# Fitting a minibinder to a YmaF family protein

The starting design is an 83-residue minibinder that lays several of its strands against a largely strand-built surface of its target, a YmaF family protein from Eubacteriales.

Target sequence: MCSEETKGQGRFYPHVHEVLGSTQLTGSCCEAPHNHRFATVTGDAIKRGNNHVHKIEFGTDTFDDHEHSFCGETSPAVFISKTRHVHYIKGYTTTDDGHKHEFRVGTLIDNPIECR

Starting binder sequence: GLRQAQVILQTGDEQVQVLAIFDEDSGNYEVFAILMSDDEVTARQLTATIRRLDPDNLVEVTVYDDDGNVLFRATGVFHERNN

Structure prediction before any mutation:
């Protein structure tokens, strides 16, 4: 995946971000509100103009015999220094068990892929 | 390597993510709030200190205003990555 694109093209360093988060509470009138936890790693950077985004995909933990998923893209990078940045994601999970969850999560900082 | 801590703050109905990231050039942790408005995401550097609360990699982040007063204090999880 990453190794082929970095060779012969100069010193481009692909990277990913770890993402740890929880959905917001939701539930029906017949059940107590609940949330789900998720942990994932983004895909490699995807160029968008003068910035970039990452593909993010996760399945939540299982609660009360159901789980949710999400597939989408992060925000553009938010640079916190010359060499470090993060991204933000907000959205809704899939609808499962008759409901969906809103979530908001920032990534951890960029983590270079060791794949030269 | 890379060292960072994430602290999630709940304020009313809003959730704010705070990252404390070790800066090897200065030798200090730099602390940022990740802010998202409609279509814009920014990070704002905060003046802060970090205290490890061992043993579970919990940290206490204390954030100060421009006058040196405590603005808020919160507990988060420390993530250390050594490359």
């Amino acid at each position: 995946m990453c190794s082929e694109e970095t060779k012969g093209q100069g010193r481009f360093y692909p990277h990913v971000h770890e993402v740890l988060g929880s959905t917001q509470l939701t539930g029906s009138c017949c059940e107590a509100p609940h949330n789900h936890r998720f942990a994932t790693v983004t895909g490699d950077a995807i160029k968008r103009g003068n910035n970039h985004v990452h593909k993010i995909e996760f399945g939540t933990d299982t609660f009360d015999d159901h789980e949710h998923s999400f597939c989408g893209e992060t925000s553009p990078a938010v640079f916190i220094s010359k060499t470090r940045h993060v991204h933000y994601i907000k959205g809704y999970t899939t609808t499962d068990d008759g409901h969906k969850h809103e979530f908001r999560v920032g990534t951890l900082i960029d983590n270079p892929i060791e794949c030269r | 390597g890379l060292r960072q801590a994430q602290v999630i703050l709940q304020t009313g109905d809003e959730q704010v993510q705070v990252l404390a990231i070790f800066d090897e050039d200065s030798g200090n942790y730099e602390v940022f709030a990740i802010l998202m408005s409609d279509d814009e995401v920014t990070a704002r550097q905060l003046t802060a200190t970090i205290r490890r609360l061992d043993p579970d990699n919990l940290v206490e982040v204390t954030v100060y205003d421009d006058d040196g007063n405590v603005l808020f204090r919160a507990t988060g999880v420390f993530h250390e990555r050594n490359n």

On the binder's first strand, Q4 and Q6 rest against the target's L108, and Q4 hydrogen-bonds to the backbone of target I109. On the second, Q17 bonds to the backbone of target G106. Binder I21, F32, I34, M36 and V41 cover a mostly hydrophobic stretch that includes the target's V78, I80, V86 and Y88, while binder R81 forms a salt bridge with target E18.

Every structure and outcome described here comes from computer modelling, and none has been checked by experiment. Each step edits the working design, the best so far, and is compared with it. Edited positions always belong to the binder.

## The middle strands and the contacts near L108

Step 1 makes the edits L2->M, I34->L and D38->E, and the result is predicted to bind more tightly. M2 keeps the contact with target I109 and adds R84, while L34 only grazes the V86 that isoleucine leaned on. E38 gains a backbone hydrogen bond to target K90. The unedited M36 leaves target Y88 for R104 and V105, forming a backbone bond to R104. These new bonds plausibly secure this edge of the interface, although no single edit can take the credit. All three are carried forward.

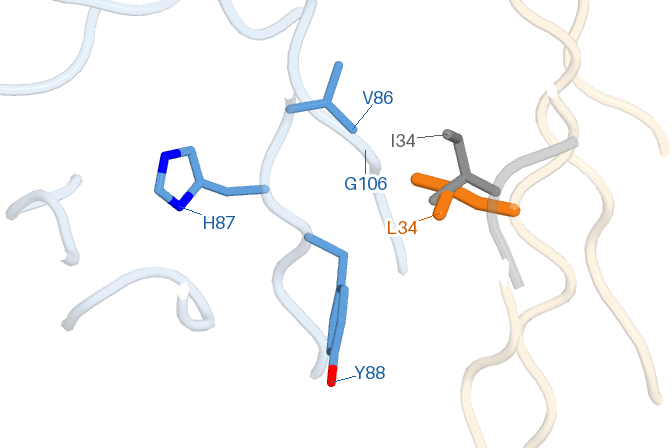
I34->L beside target V86, H87, Y88 and G106, with the old side chain gray, the new one orange and target residues blue. Each close-up shows one of several predicted models, with close polar atoms joined by dashes; the discussion ignores those that don't recur across predictions.

Step 2, with Q4->M, Q17->D and R81->E, is expected to give a far weaker binder. The model cannot place it reliably, so only the old contacts offer clues. Methionine lacks the amide with which Q4 can bond to the target's I109 backbone, aspartate may be too short to replace Q17 at G106, and E81 would bring a negative charge toward target E18.

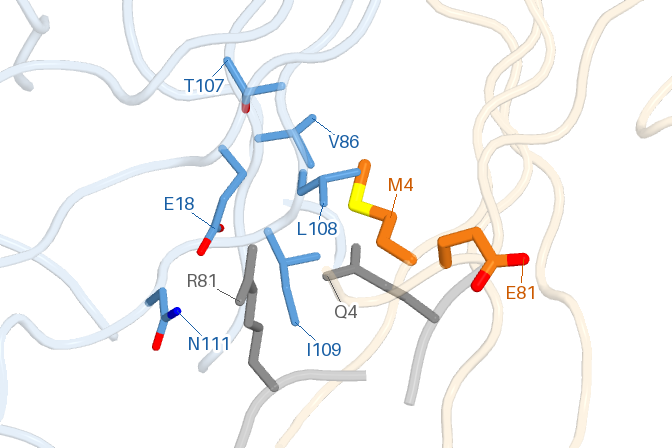
Q4->M and R81->E near target E18, L108 and I109.

In step 3, Q15->M and V41->A leave the design predicted to bind more weakly. M15 still lies against target R104 but loses glutamine's hydrogen bond to its backbone. The small A41 hardly reaches target Y88, although binder A43 now touches that ring. Binder E38 also sits close to the like-charged target E102. Any of these changes could contribute.

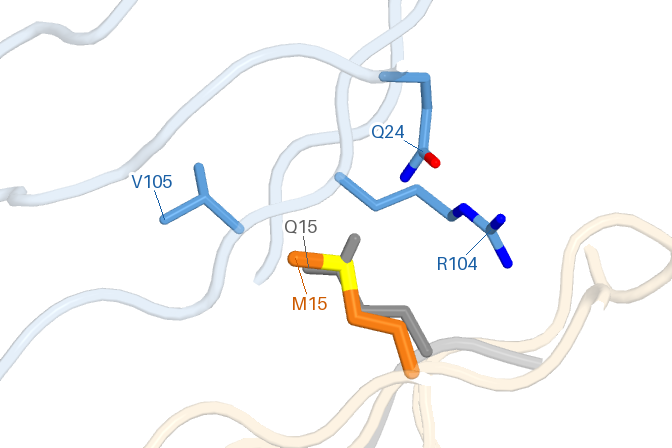
Q15->M with target Q24, R104 and V105.

Step 4 combines M2->V, Q4->N and R81->I, and a weaker binder is expected. V2 largely withdraws from target R84 and I109, and I81 trades target E18 for L108. N4 retains an amide and still touches target L108 and I109, yet the backbone hydrogen bond is gone. Being one carbon shorter, it probably cannot reach.

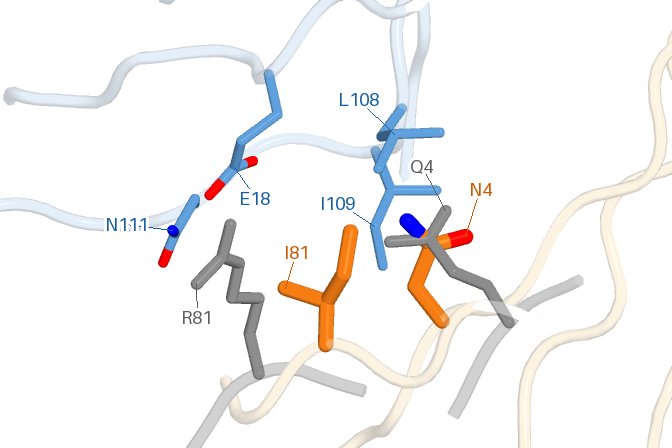
Q4->N and R81->I among target E18, L108 and I109.

## The edge along Y88, K90 and R104

With V41->T and N83->F, the step 5 variant is predicted to bind more weakly. T41 loses valine's contact with target Y88, while F83 meets target E18 where asparagine had no steady partner. The whole binder shifts, gaining contacts around target I80, T107 and I109, but binder D13, Q15 and M36 all lose their hydrogen bonds to target R104. That seems a poor exchange.

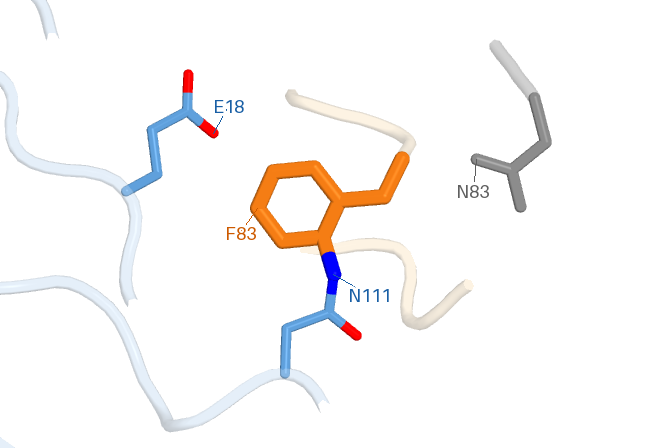
N83->F near target E18 and N111, with the old binder laid onto the new pose.

Step 6 tries M2->L and M36->F, which are expected to weaken binding. L2 touches the same target residues as methionine did. F36 spreads over target Y88 and K90 as well as R104 and V105, but loses the backbone bond to R104, and binder Q6 loses its bond to the target's L20 backbone. Broader contact apparently does not make up for them.

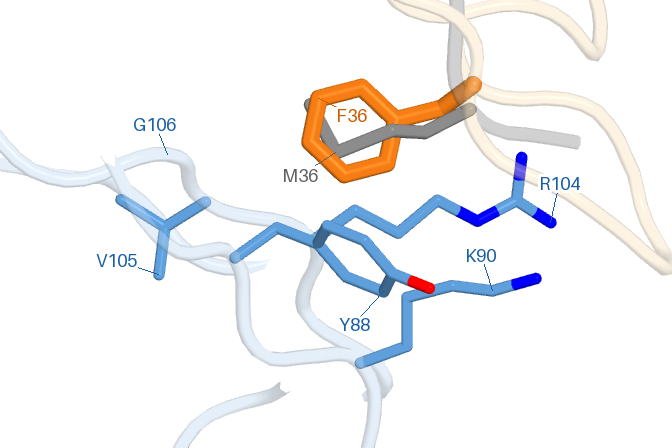
M36->F against target Y88, K90, R104 and V105.

Step 7 brings E14->F, E30->M and L34->Y, and predicted binding is far weaker. No trustworthy arrangement of the complex emerges. The old residues only brushed the target: E14 at R104, E30 at S81 and L34 around V86 and Y88. Such light contacts do not explain the loss, though the edits might disturb the binder's own fold.

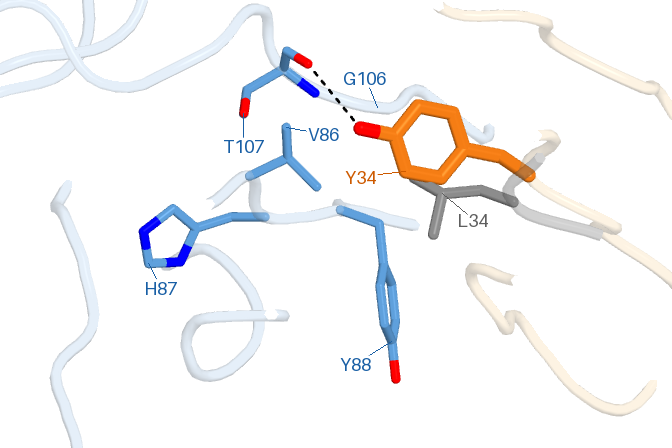
L34->Y near target V86, H87, Y88 and G106.

After Q4->Y, Q15->E and D39->Y in step 8, the design is expected to be a much weaker binder, and its position is uncertain. Both glutamines had bonded to the target backbone, Q4 at I109 and Q15 at R104, while D39 only skimmed K90. Glutamate might seem suited to a nearby arginine, but it cannot donate a hydrogen bond as glutamine can.

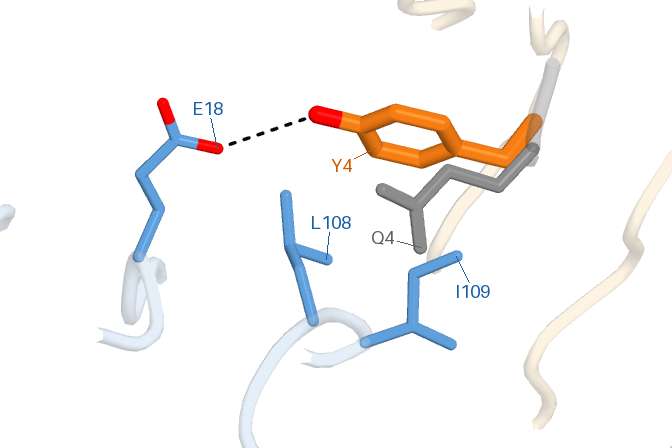
Q4->Y beside target E18, L108 and I109.

Step 9 introduces Q4->I, S37->D and R81->K, and this variant is predicted to bind far more weakly. It has no dependable placement. Lysine preserves the positive charge near target E18, and aspartate could in principle keep S37's backbone bond to target K90. Isoleucine has no polar group for the I109 backbone, which makes the loss of Q4 a suspect, though it is not tested alone.

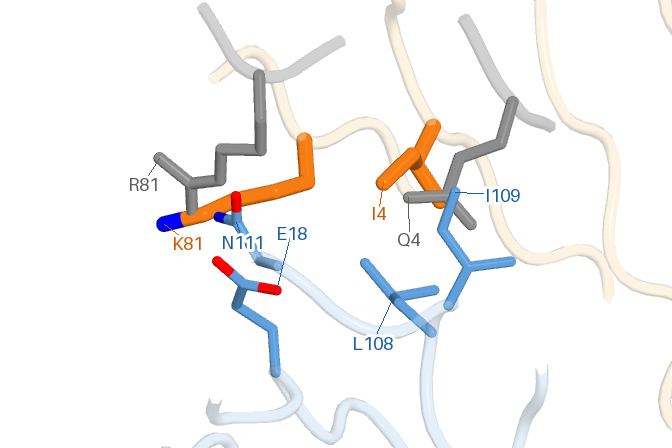
Q4->I and R81->K near target E18, L108 and I109.

## The surface around V86 and G106

The edits in step 10 are L19->A, L34->H and S37->N, and a far weaker binder is expected. The model finds no convincing fit. Both leucines sat loosely near target V86, and S37 bonded through its backbone to target K90. Shrinking one leucine and making the other polar may deplete a hydrophobic patch, but the contacts cannot confirm this.

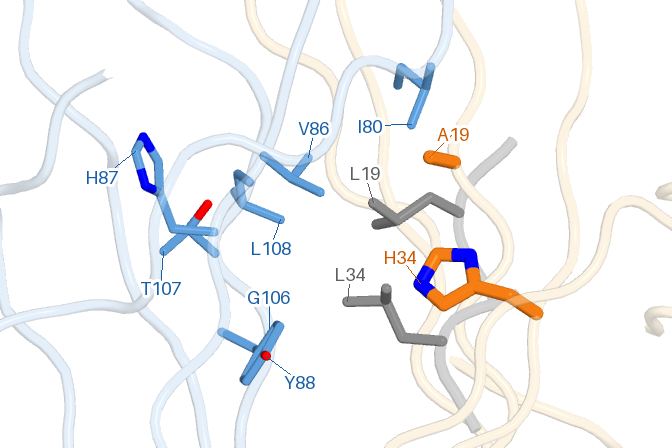
L34->H and L19->A near target V86, Y88 and L108, with the variant laid onto the earlier design's pose.

For step 11, Q6->R, L19->V and V41->I yield a design predicted to bind much more weakly, with its docking unresolved. Q6 had bonded to the target's L20 backbone and rested on L108, a spot that may not accommodate a long, charged arginine. The edits at L19, near target L108, and V41, on target Y88, are chemically mild but cannot be ruled out.

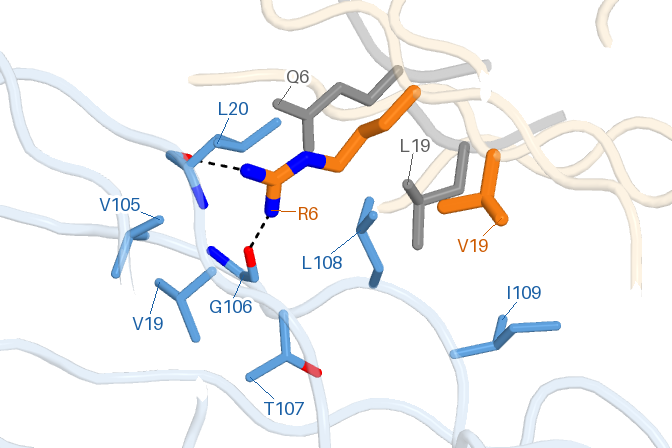
Q6->R and L19->V near target L20, T107 and L108.

Step 12 pairs D13->Y with L34->A and is expected to produce a far weaker binder. Again there is no reliable placement. D13 had a backbone bond to target R104, and its negative charge suited that neighbor, while alanine would leave empty space near target V86. Tyrosine, histidine and alanine at position 34 have all accompanied large predicted losses, hinting that leucine matters more than its light contacts suggest.

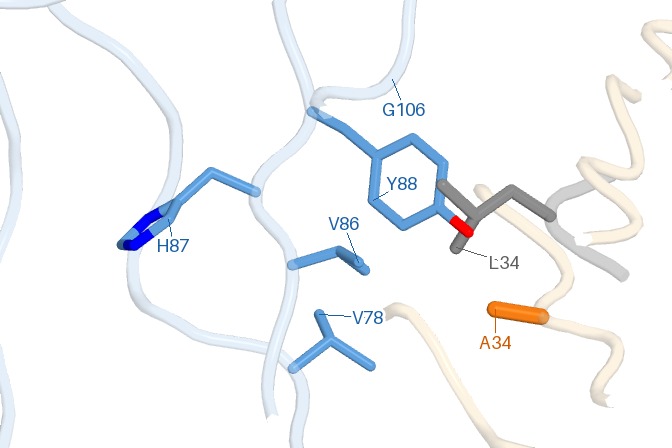
L34->A facing target V78, V86 and Y88.

Step 13 makes L19->Q, F32->W and E38->K, and the prediction is weaker binding. Q19 gains a hydrogen bond to the target's T107 backbone and contact with L108. W32 extends from target I80 to V86 and I109, and K38 keeps the backbone bond to target K90. These contacts do not account for the decline, although placing one lysine near another may carry an electrostatic cost.

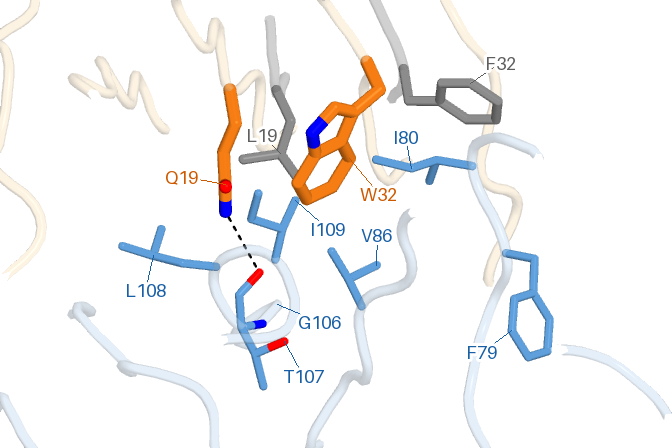
L19->Q and F32->W around target I80, V86, T107 and L108.

## The flanks, from V78 and I80 to L20

With A43->L and R81->S, step 14 is expected to give a stronger binder. Alanine scarcely reached target V78, whereas leucine settles against both V78 and I80, a good match of nonpolar side chains. S81 gives up arginine's contact with target E18 and only brushes N111. The added hydrophobic contact is the likelier benefit, and arginine is evidently dispensable here. Both edits join the working design.

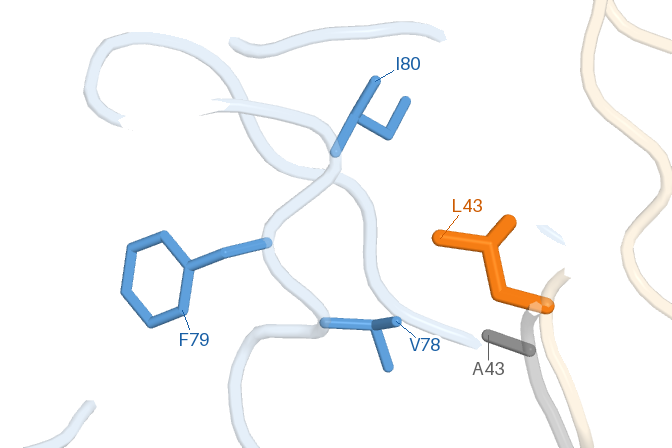
A43->L beside target V78, F79 and I80.

Step 15 applies I21->D and M36->F, and the variant is predicted to bind more weakly. D21 loses target I80 but keeps I109, and both it and binder E30 form salt bridges with target R84. F36 again reaches target Y88 and K90 while losing the backbone bond to R104, and binder S37 loses its bond to K90. The new charge pairs seem insufficient compensation.

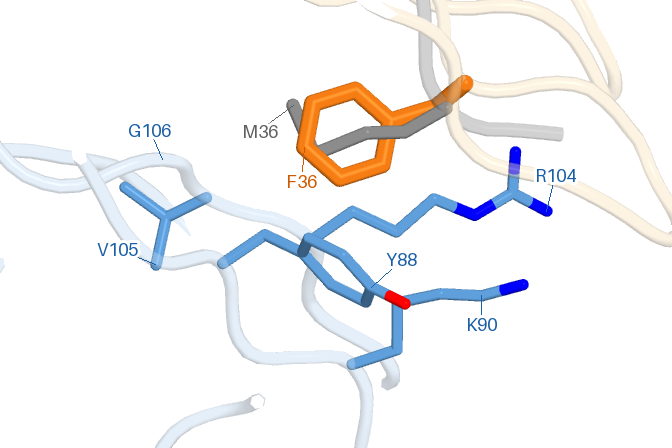
M36->F among target Y88, K90, R104 and V105.

In step 16, Q6->Y and M36->W are expected to make a far weaker binder. Y6 touches target L20 but loses both the hydrogen bond to it and the contact with L108. W36 covers target Y88, K90, R104 and V105, yet binder positions 13, 15 and 36 all lose their bonds to R104. The bulky rings may be pushing this edge out of alignment.

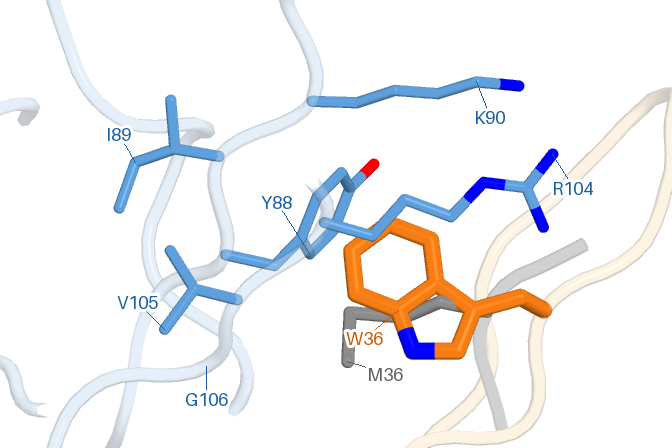
M36->W against target Y88, K90, R104 and V105.

Step 17 uses M36->V and E38->V, and the design is predicted to bind much more weakly. The model cannot settle on where it sits. The old residues made backbone bonds to target R104 and K90, respectively. Valine has the same backbone atoms, but its short, branched side chain may favor a different local shape and may miss methionine's contact with target V105.

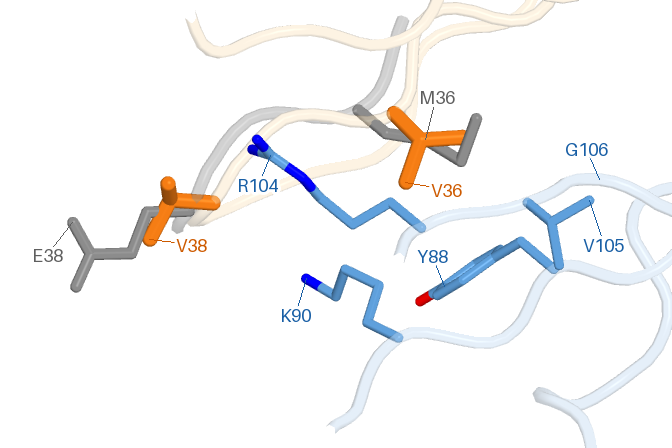
M36->V and E38->V near target K90, R104 and V105.

Step 18 combines Q6->T, I8->L and H79->R, and a stronger binder is expected. T6 loses the bond to the target's L20 backbone but nestles against L20 and L108. L8 rests on target G21 and S22, where isoleucine made only glancing contact nearby. R79 leaves target L108, lies along L20 and bonds to the backbones of G21 and F38, a role suited to arginine's reach and hydrogen-bond donors. Binder Q15 also gains a bond to target Q24, and binder L19 closes onto L108. The edits probably broaden the interface together, and all are kept.

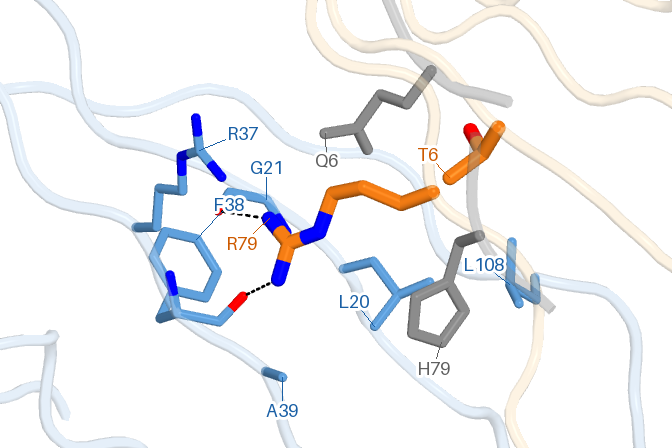
H79->R and Q6->T near target L20, G21, F38 and L108, with the old binder laid onto the new pose.

Step 19 makes Q15->I, I21->D and M36->F, and the result is predicted to bind more weakly. I15 still touches target R104 but cannot hydrogen-bond to it or to Q24. D21 again pairs with target R84. F36 leaves target R104 and V105 for Y88, and binder S37 loses its bond to K90. Loosening of this edge is once more a plausible cause.

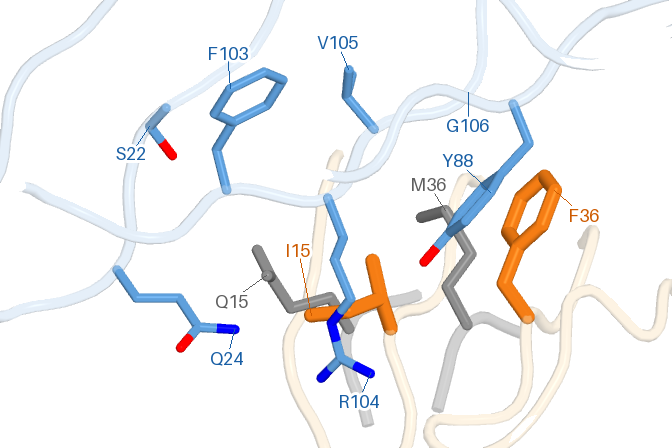
M36->F and Q15->I near target Q24, Y88, R104 and V105.

## The resulting complex

The best design overall is the one from step 18, which carries the edits of steps 1, 14 and 18. It is predicted to bind far more tightly than the starting design, and its interface is modelled with confidence.

Final binder sequence: GMRQATVLLQTGDEQVQVLAIFDEDSGNYEVFALLMSEDEVTLRQLTATIRRLDPDNLVEVTVYDDDGNVLFRATGVFRESNN

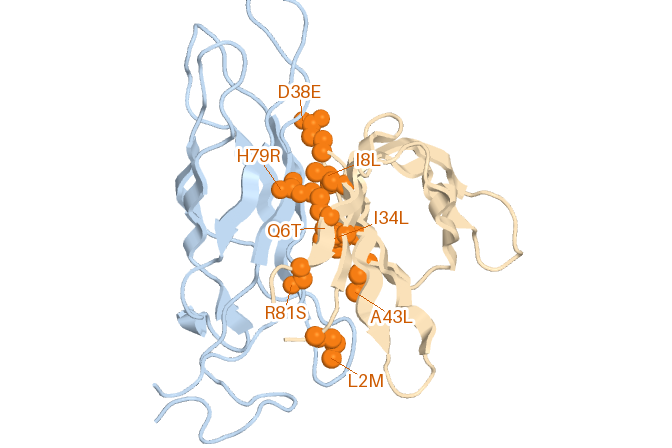
The whole final complex, with the target pale blue, the binder pale orange and side chains that differ from the start as orange spheres.

## What this target wants from a binder

The predictions favor a binder that hydrogen-bonds to the target's exposed backbone. Binder Q4, Q15 and Q17 do this at target I109, R104 and G106, and R79 does it at G21 and F38, so these positions appear to need long polar side chains that can donate a bond. The backbones of binder D13, M36, S37 and E38 hold the edge at target R104 and K90, where flexible methionine fares better at position 36 than aromatic rings or valine.

The models also favor medium-sized nonpolar side chains over the hydrophobic patches: binder L43 at target V78 and I80, V41 at Y88, L19 at L108, and M2 and I21 at I109, with L34 retained near V86 and the larger F32 on I80. Compact T6 and its neighbor L8 suit the target's L20 to S22 stretch. A small serine suffices at binder position 81, where it hydrogen-bonds to target E18 in the final complex.

The predictions argue against replacing those glutamines, putting arginine or tyrosine at position 6, or gaining bulk and salt bridges at the expense of the bonds to R104 and K90. Because every step changes more than one residue, these preferences are inferences from combinations, and the recurring patterns deserve the most weight.